User: The target is shikimate kinase from Lachnospiraceae, possibly a single domain of it, and the binder is a nanobody, with each chain numbered sequentially.

Target: MNSLQKQHLILIGFMGTGKSTVARQLSRQLELPFFEMDEMIVQEQGMEISNIFQEKGEAYFRDLETALLKKLLQEEKGILSCGGGIILRDENIQAMKKHGTVILLTAKPETILKRVQHNQSRPVLNGKKNIDDITKLMKEREERYHMTADILISTDGKSLSQICEEIADMITK

Starting nanobody: QVQLVESGGGLVQAEGSLRLSCLVSGDDFSEYIMGWYRQAPGKQREFVARIYRNGSAAYADSVRGRFTISKDNSKKTLYLQMGSLQPEDTAVYYCRLFDGLDYWGQGTQVTVSS

Folding the sequences together gives this model.
């Protein structure tokens, strides 16, 4: 395989940047299937990610994440909505850059906090409820996000329609 | 929760025809991208056909020109019209649906006798 696998659209970014919503809308606009990787892992394991971390450990979850990524990148062209930690493994970064166009969605820490403040299903954020903790976590991952991305899209102050049009314009250049 | 139920399989002679159906329980049937896959004994599951929201379709090279994928939004049903069947088309055929998650039916057996 072949040029179809090199055409995947891969959404990365910190939690709360709207990757899932953007993936669904791009799927409609581009007529491509989309995949919610974290939700697929939850479906396959029959338990929430926080419970996977607690009962089986983070390394176990990262193994599932890597395996699912590689499986999806071998299928027909699609849109992958990746978990926030996908960039923590170099082999994931290498696979993404080899098989697709990587799109980084960003938002300011304040925006992230507002979007995730009522969501306790993200193990990395458990106990991290303020702007300083979120900013620190975002900073720790910032370089890896930027080294992975082919396209960077800020989501602050933009509608879903604006974000998706900007992405569509950039992937057709 | 989405459920997929395939039907229409059976035994057919070479050069014959069958029409497979996949009934979908989801509320947003018209918004789904769907497809058919098949698995012959001892082989990996392989892509057969996919239909997009607007009705356009993609096919594996091995079935192009012989199979037609279609859907009826009002009946929430995906179809695969299979013509000019050959023994090599013998497999369990699966309906697949993409909506953030990956949904599969349980499959329907198609057996093509020589």

None of these binders has been made or tested, so all structures and binding effects are predictions.

The first variant carries N54S in CDR2 and D99H in CDR3. N54 grazes target E31, and D99 forms a salt bridge with target R24. How does it compare with the start?

Expert: It ranks higher and becomes the reference. S54 hydrogen-bonds to target E31, including through its backbone, and H99 rests against target F34, while binder R53 loses its salt bridge to target E31. The new contacts may outweigh the lost charge pairs, but neither replacement can be credited alone.

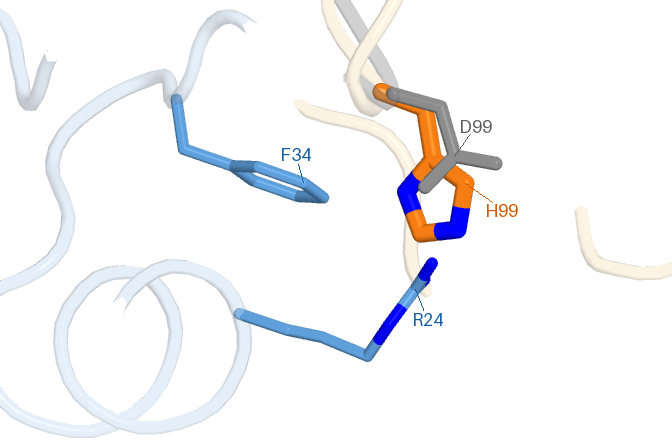
D99H beside target R24 and F34, with the old side chain gray, the new one orange and target residues blue. Each close-up shows one of several predicted models, with close polar atoms joined by dashes; the text goes by what most predictions agree on, which may be fewer bonds.

User: What about G100F with Y103N in CDR3? G100 makes backbone-to-backbone hydrogen bonds with target F34 and E36, and Y103 brushes target Q43.

Expert: The calculation strongly disfavors the pair and finds no reliable binding arrangement. Backbone pairing brings chains close together, so a phenyl ring may not fit where glycine sits, though Y103N could also contribute.

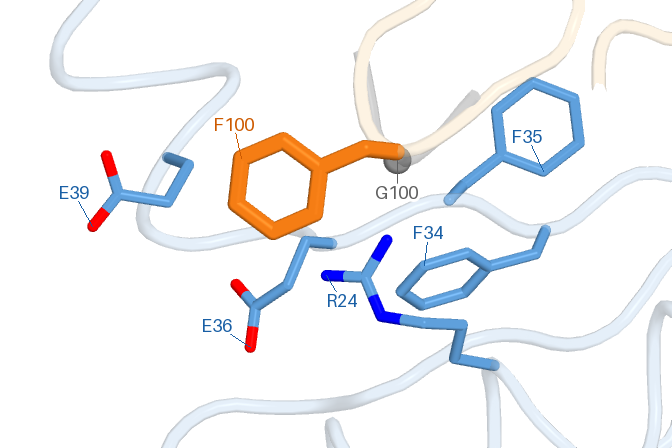
G100F with target R24, F34, F35, E36 and E39.

User: And F98M alone? This CDR3 phenylalanine lies against target P33 and F35.

Expert: It is predicted to strengthen binding, and the reference now includes it. M98 touches the same two residues. Its flexible, unbranched side chain may follow this hydrophobic surface better than a rigid ring.

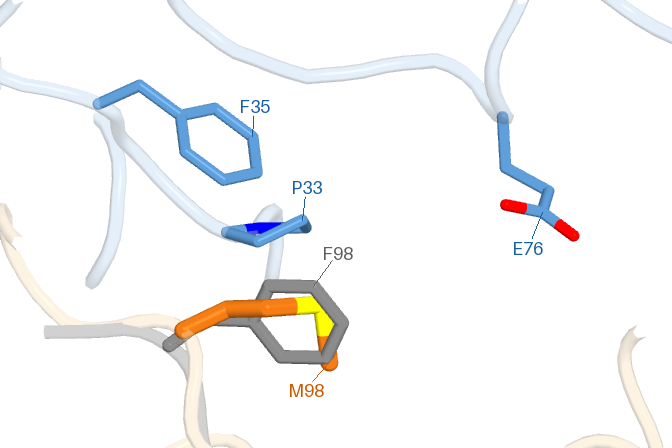
F98M with target P33, F35 and E76.

User: Next is S54Y with L101Q. S54 hydrogen-bonds to target E31, and L101, in CDR3, nestles against target E39, M40 and Q43.

Expert: Predicted affinity falls, so the reference stands. Y54 leans on target E31 without the hydrogen bond. Q101 still touches target M40 and hydrogen-bonds to Q43 and the E39 backbone. Binder Y103 also bonds to target Q43, and R53 regains its salt bridge. These polar gains may not repay the loss of leucine's hydrophobic contact, although the tyrosine could share the blame.

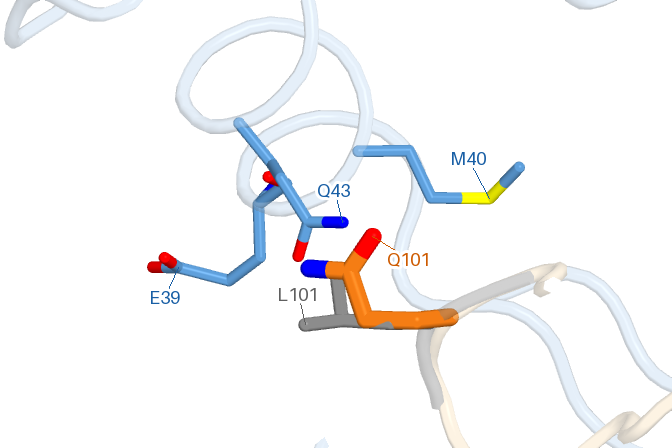
L101Q with target E39, M40 and Q43.

User: Suppose S54A comes with Y103F, removing the hydroxyls from the serine bonded to target E31 and the tyrosine skimming target Q43?

Expert: The ranking is essentially unchanged, and neither is kept. A54 only grazes target E31, F103 remains at the edge of target Q43, and binder R53 recovers its salt bridge to target E31. Neither hydroxyl seems essential, unless that bridge compensates.

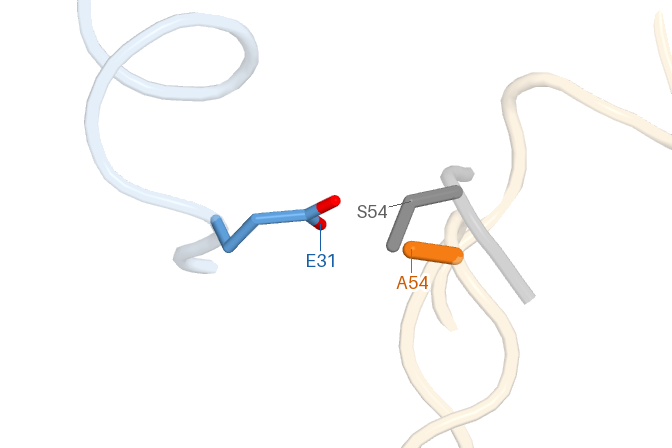
S54A beside target E31.

User: How does S54V with G100L fare? It replaces the serine bonded to target E31 and the glycine paired with target F34 and E36.

Expert: It ranks far lower, with no dependable model of the complex. Valine's part is unknown, but a second failure involving a large residue at 100 suggests crowding against the target strand.

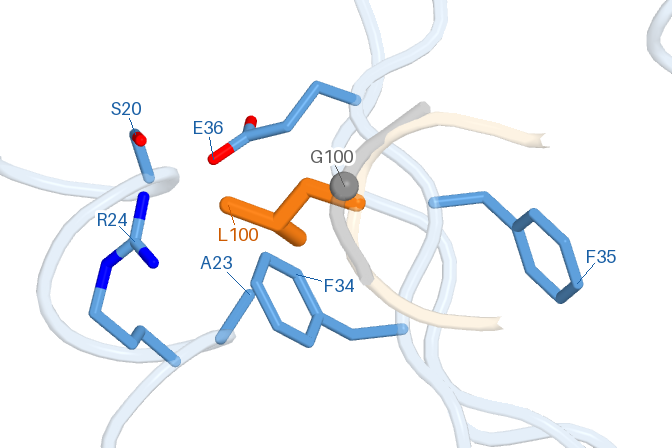
G100L, overlaid on the earlier design's pose, with target S20, A23, R24, F34, F35 and E36.

User: Now take I33T in CDR1 and Y52S in CDR2. I33 contacts target E31, L32 and P33, and Y52 lies against target E31.

Expert: The calculation favors this variant, making it the new reference. T33 keeps only the contact with target P33, while S52 both touches and hydrogen-bonds to target E31. Binder R50 gains a hydrogen bond to the target K77 backbone, and R53 a salt bridge to target E31. Smaller polar side chains may let the loops settle around that glutamate, though their separate contributions are unknown.

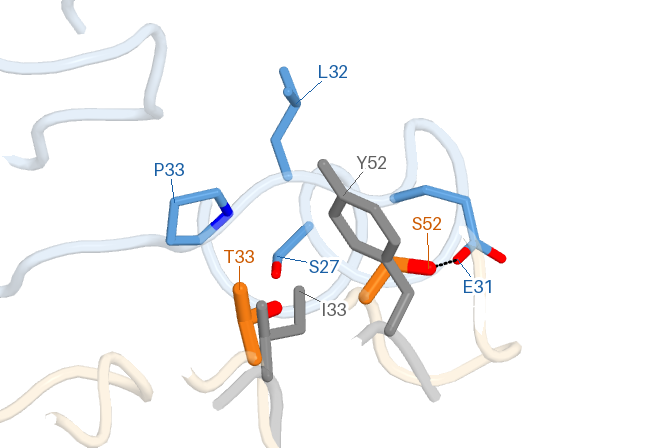
I33T and Y52S with target S27, E31, L32 and P33.

User: What happens with D28N and D102S? D28, in CDR1, has no lasting target contact. D102, in CDR3, touches target M40 and forms a salt bridge with K71.

Expert: Predicted affinity stays about level, and the reference is retained. N28 makes no persistent contact either, and S102 only brushes target M40 and Q43. The bridge to K71 appears dispensable, unless the two replacements offset each other.

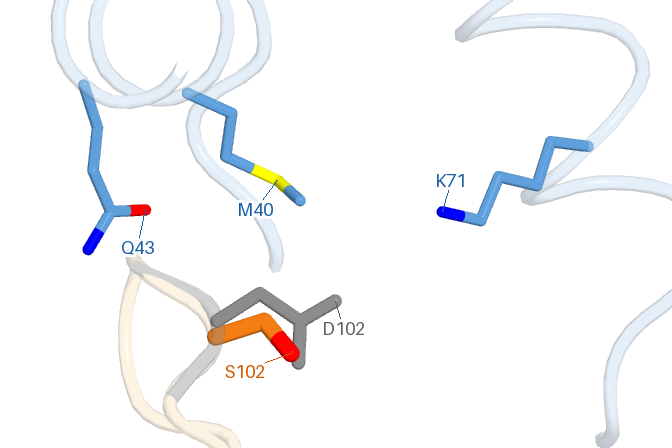
D102S with target M40, Q43 and K71.

User: Consider R96K with L101H, both in CDR3. R96 pairs with target E75 while sitting near the like-charged K71, and L101 covers target E39, M40 and Q43.

Expert: This is predicted to weaken binding greatly. K96 bridges to target E75 and E76, and H101 keeps leucine's neighbors and adds a hydrogen bond to Q43. However, binder framework residue F47 loses target E76, R50 loses target P33 and K77, and D102 ends up near the like-charged target E75. Either replacement might be shifting the surrounding interface.

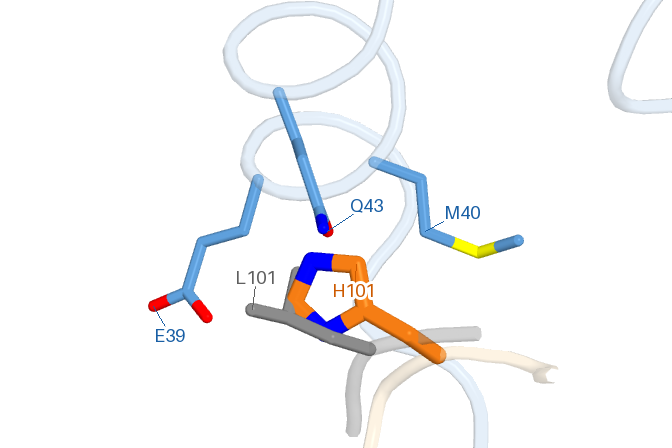
L101H with target E39, M40 and Q43.

User: And S54G by itself? The serine hydrogen-bonds to target E31 through both side chain and backbone.

Expert: It ranks about the same and is not adopted. G54 preserves the backbone bond, which suggests that the serine side chain adds little.

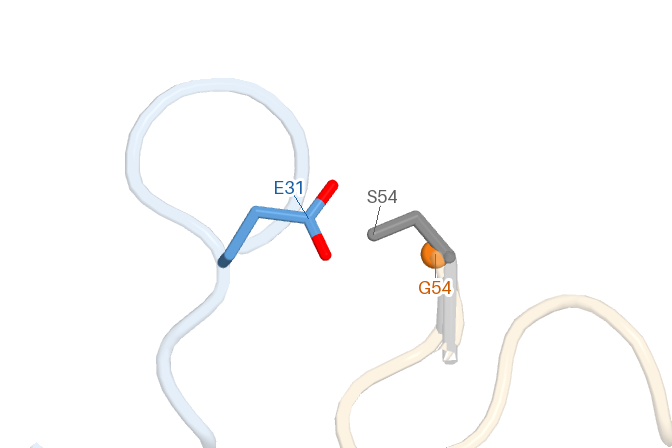
S54G beside target E31.

User: What does M98L do, where methionine lies across target P33 and F35?

Expert: Predicted affinity drops sharply. L98 touches both residues, but binder R50 loses target P33 and K77, and binder D102 loses target M40. Branched leucine may seat differently and displace its neighbors, so shape seems to matter here beyond hydrophobicity.

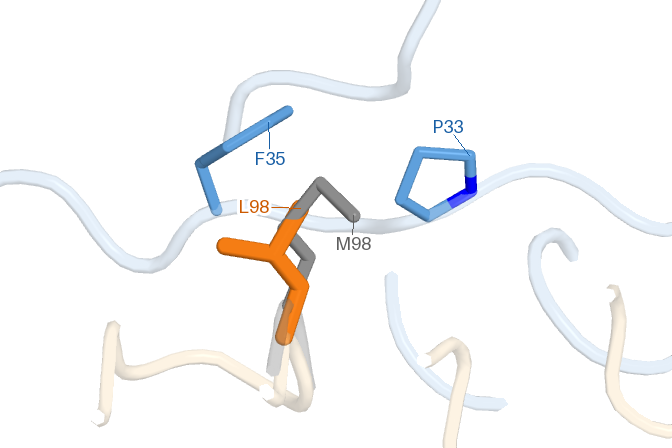
M98L with target P33 and F35.

User: Another variant combines S54G with L101G, removing the side chain bonded to target E31 and the one resting on target E39, M40 and Q43. How does it rank?

Expert: It ranks much lower. G54 holds its backbone bond, while G101 makes only glancing contact with target F35, M40 and Q43. Since S54G alone is neutral, L101G is the likely cause, probably through lost packing and a floppier loop.

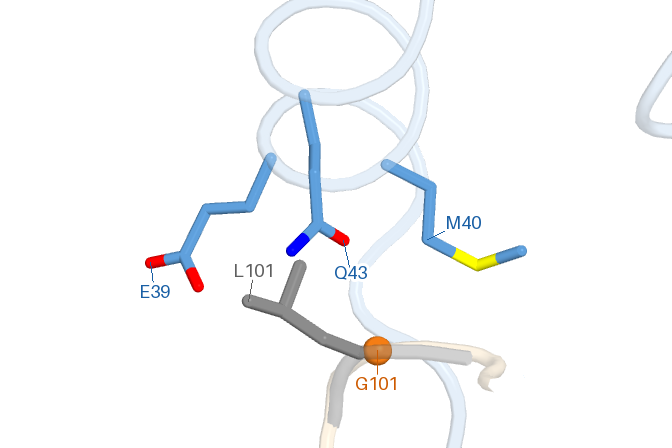
L101G with target E39, M40 and Q43.

User: What about D102L, replacing the aspartate that touches target M40 and pairs with K71?

Expert: It is heavily disfavored by the calculation, which cannot place the binder with confidence. Losing the salt bridge is unlikely to be the whole reason, because the serine variant loses it at no evident cost. A bulkier, hydrophobic side chain may simply fit poorly here.

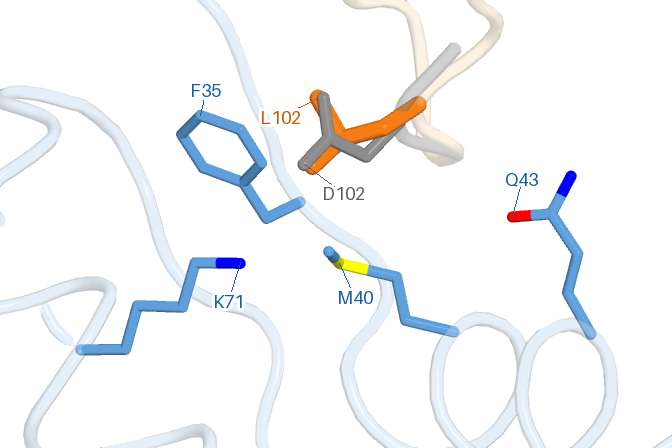
D102L with target F35, M40, Q43 and K71.

User: Next come T33V and G100Q. T33 touches target P33, and G100 pairs with the backbone of target F34 and E36.

Expert: Together they are predicted to weaken binding substantially. V33 still touches target P33. Q100 retains the backbone pairing, lies against target F34, E36 and E39, and hydrogen-bonds to R24 and E39. Binder D102 gains target F35, but R50 loses its bond to target K77 and R53 its bridge to target E31. Accommodating glutamine may strain the rest of the interface, though valine's effect is not separated.

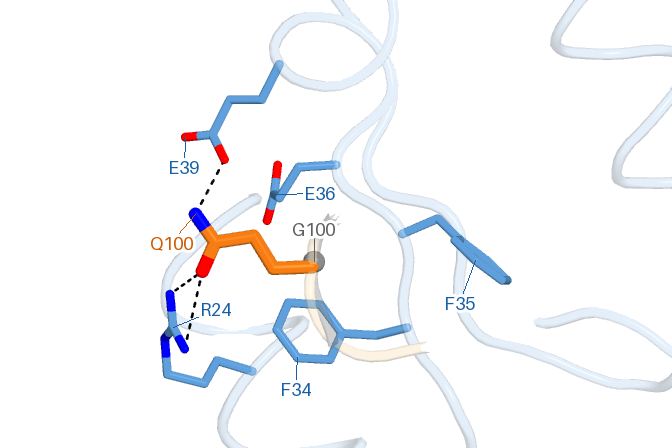
G100Q with target R24, F34, F35, E36 and E39.

User: How about M34L with D102S? Binder M34, in CDR1, has no regular target contact, and D102 meets target M40 and K71.

Expert: Predicted affinity rises, and this variant takes over as the reference. L34 has no regular target contact either, while S102 hydrogen-bonds through its backbone to target Q43. D102S gives no gain when paired with D28N, so L34 might help by adjusting the nanobody's internal packing, but the contacts do not establish that.

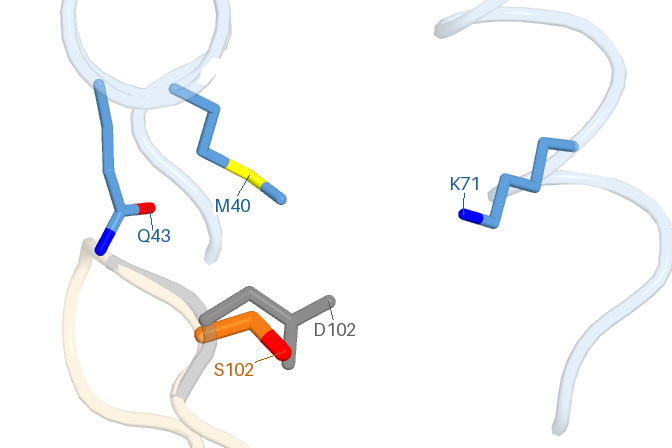
D102S with target M40, Q43 and K71.

User: What is the result of G100H with S102K? Both old residues use their backbones, G100 bonding to target F34 and E36, and S102 to target Q43.

Expert: The variant falls far below the reference in rank, and no trustworthy pose emerges. Both positions gain bulk, which fits the earlier signs of limited room, so either could be responsible.

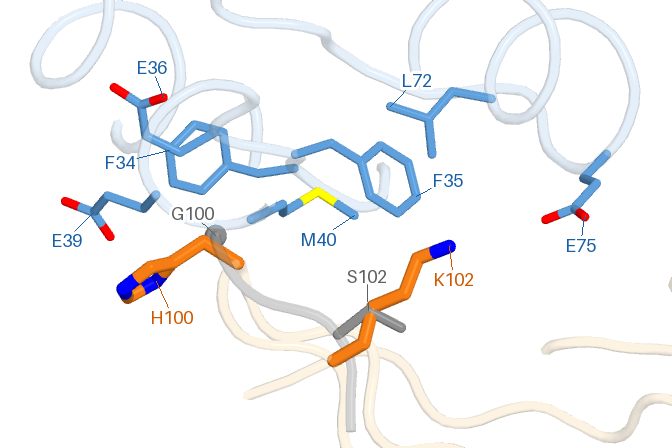
G100H and S102K with target F34, F35, E36, E39, M40, L72 and E75.

User: And S54N with L101F? S54 hydrogen-bonds to target E31, and L101 sits against target E39, M40 and Q43.

Expert: The calculation disfavors it. N54 touches target E31 and keeps the backbone bond. Binder R53 trades its packing against target R28 for hydrogen bonds to the R28 backbone and to target E31. F101 contacts target E39 and Q43 but misses M40, so a flat ring may fit less well than leucine, although the return to asparagine may also cost something.

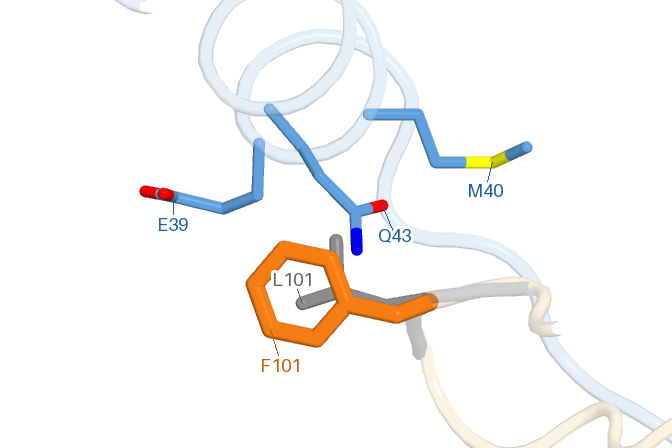
L101F with target E39, M40 and Q43.

User: What about H99Y with L101D? H99 hydrogen-bonds to target R24 and rests on F34, while L101 spans target E39, M40 and Q43.

Expert: This ranks lower, leaving the reference in place. Y99 keeps target F34 but loses the bond to R24. D101 touches target E39 and Q43 and hydrogen-bonds to the M40 backbone. Binder Y103 gains contact with target Q43, while R50 loses its bond to target K77. The missing R24 bond and a negative charge beside target E39 are both plausible costs.

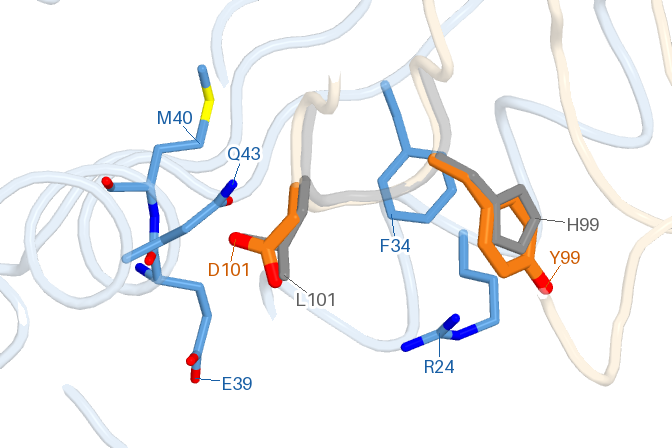
H99Y and L101D with target R24, F34, E39, M40 and Q43.

User: Which design ranks highest overall?

Expert: The current reference, carrying I33T, M34L, Y52S, N54S, F98M, D99H and D102S. It ranks far above the start, and its interface is predicted with confidence.

Its sequence is: QVQLVESGGGLVQAEGSLRLSCLVSGDDFSEYTLGWYRQAPGKQREFVARISRSGSAAYADSVRGRFTISKDNSKKTLYLQMGSLQPEDTAVYYCRLMHGLSYWGQGTQVTVSS

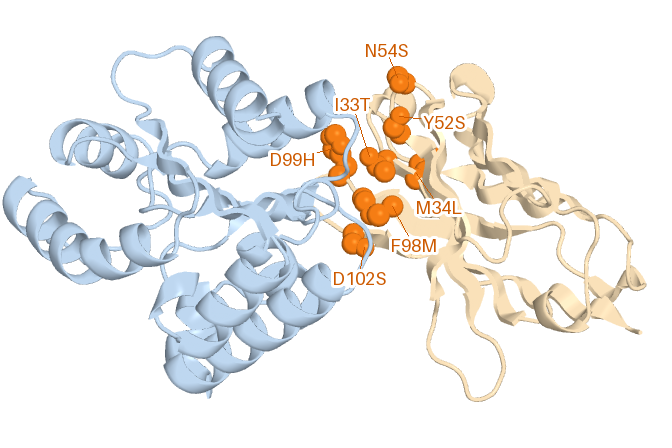
The final complex, with the target pale blue, the binder pale orange and side chains that differ from the start as orange spheres.

User: What does this target want from a binder?

Expert: The predictions favor a CDR3 that lies closely along the target's F34 to E36 strand. Binder G100 supplies the backbone pairing, flanked by flexible M98 on target P33 and F35, H99 at target R24 and F34, and hydrophobic L101 on target E39, M40 and Q43. Position 102 appears to suit a small polar residue such as serine.

Around target E31 and P33, the calculation favors small polar T33 and S52 as a pair, while position 54 tolerates serine, alanine or glycine. The best design also keeps salt bridges from binder E31, R53 and R96 to target R28, E31 and E75, respectively. Binder F47 rests on target E76, and R50 reaches target P33 and K77.

The predictions argue against bulk at 100 or 102, leucine at 98, and giving up leucine at 101, although much of that evidence comes from paired replacements. Extra hydrogen bonds alone are a poor guide, since several variants gain them and still rank lower.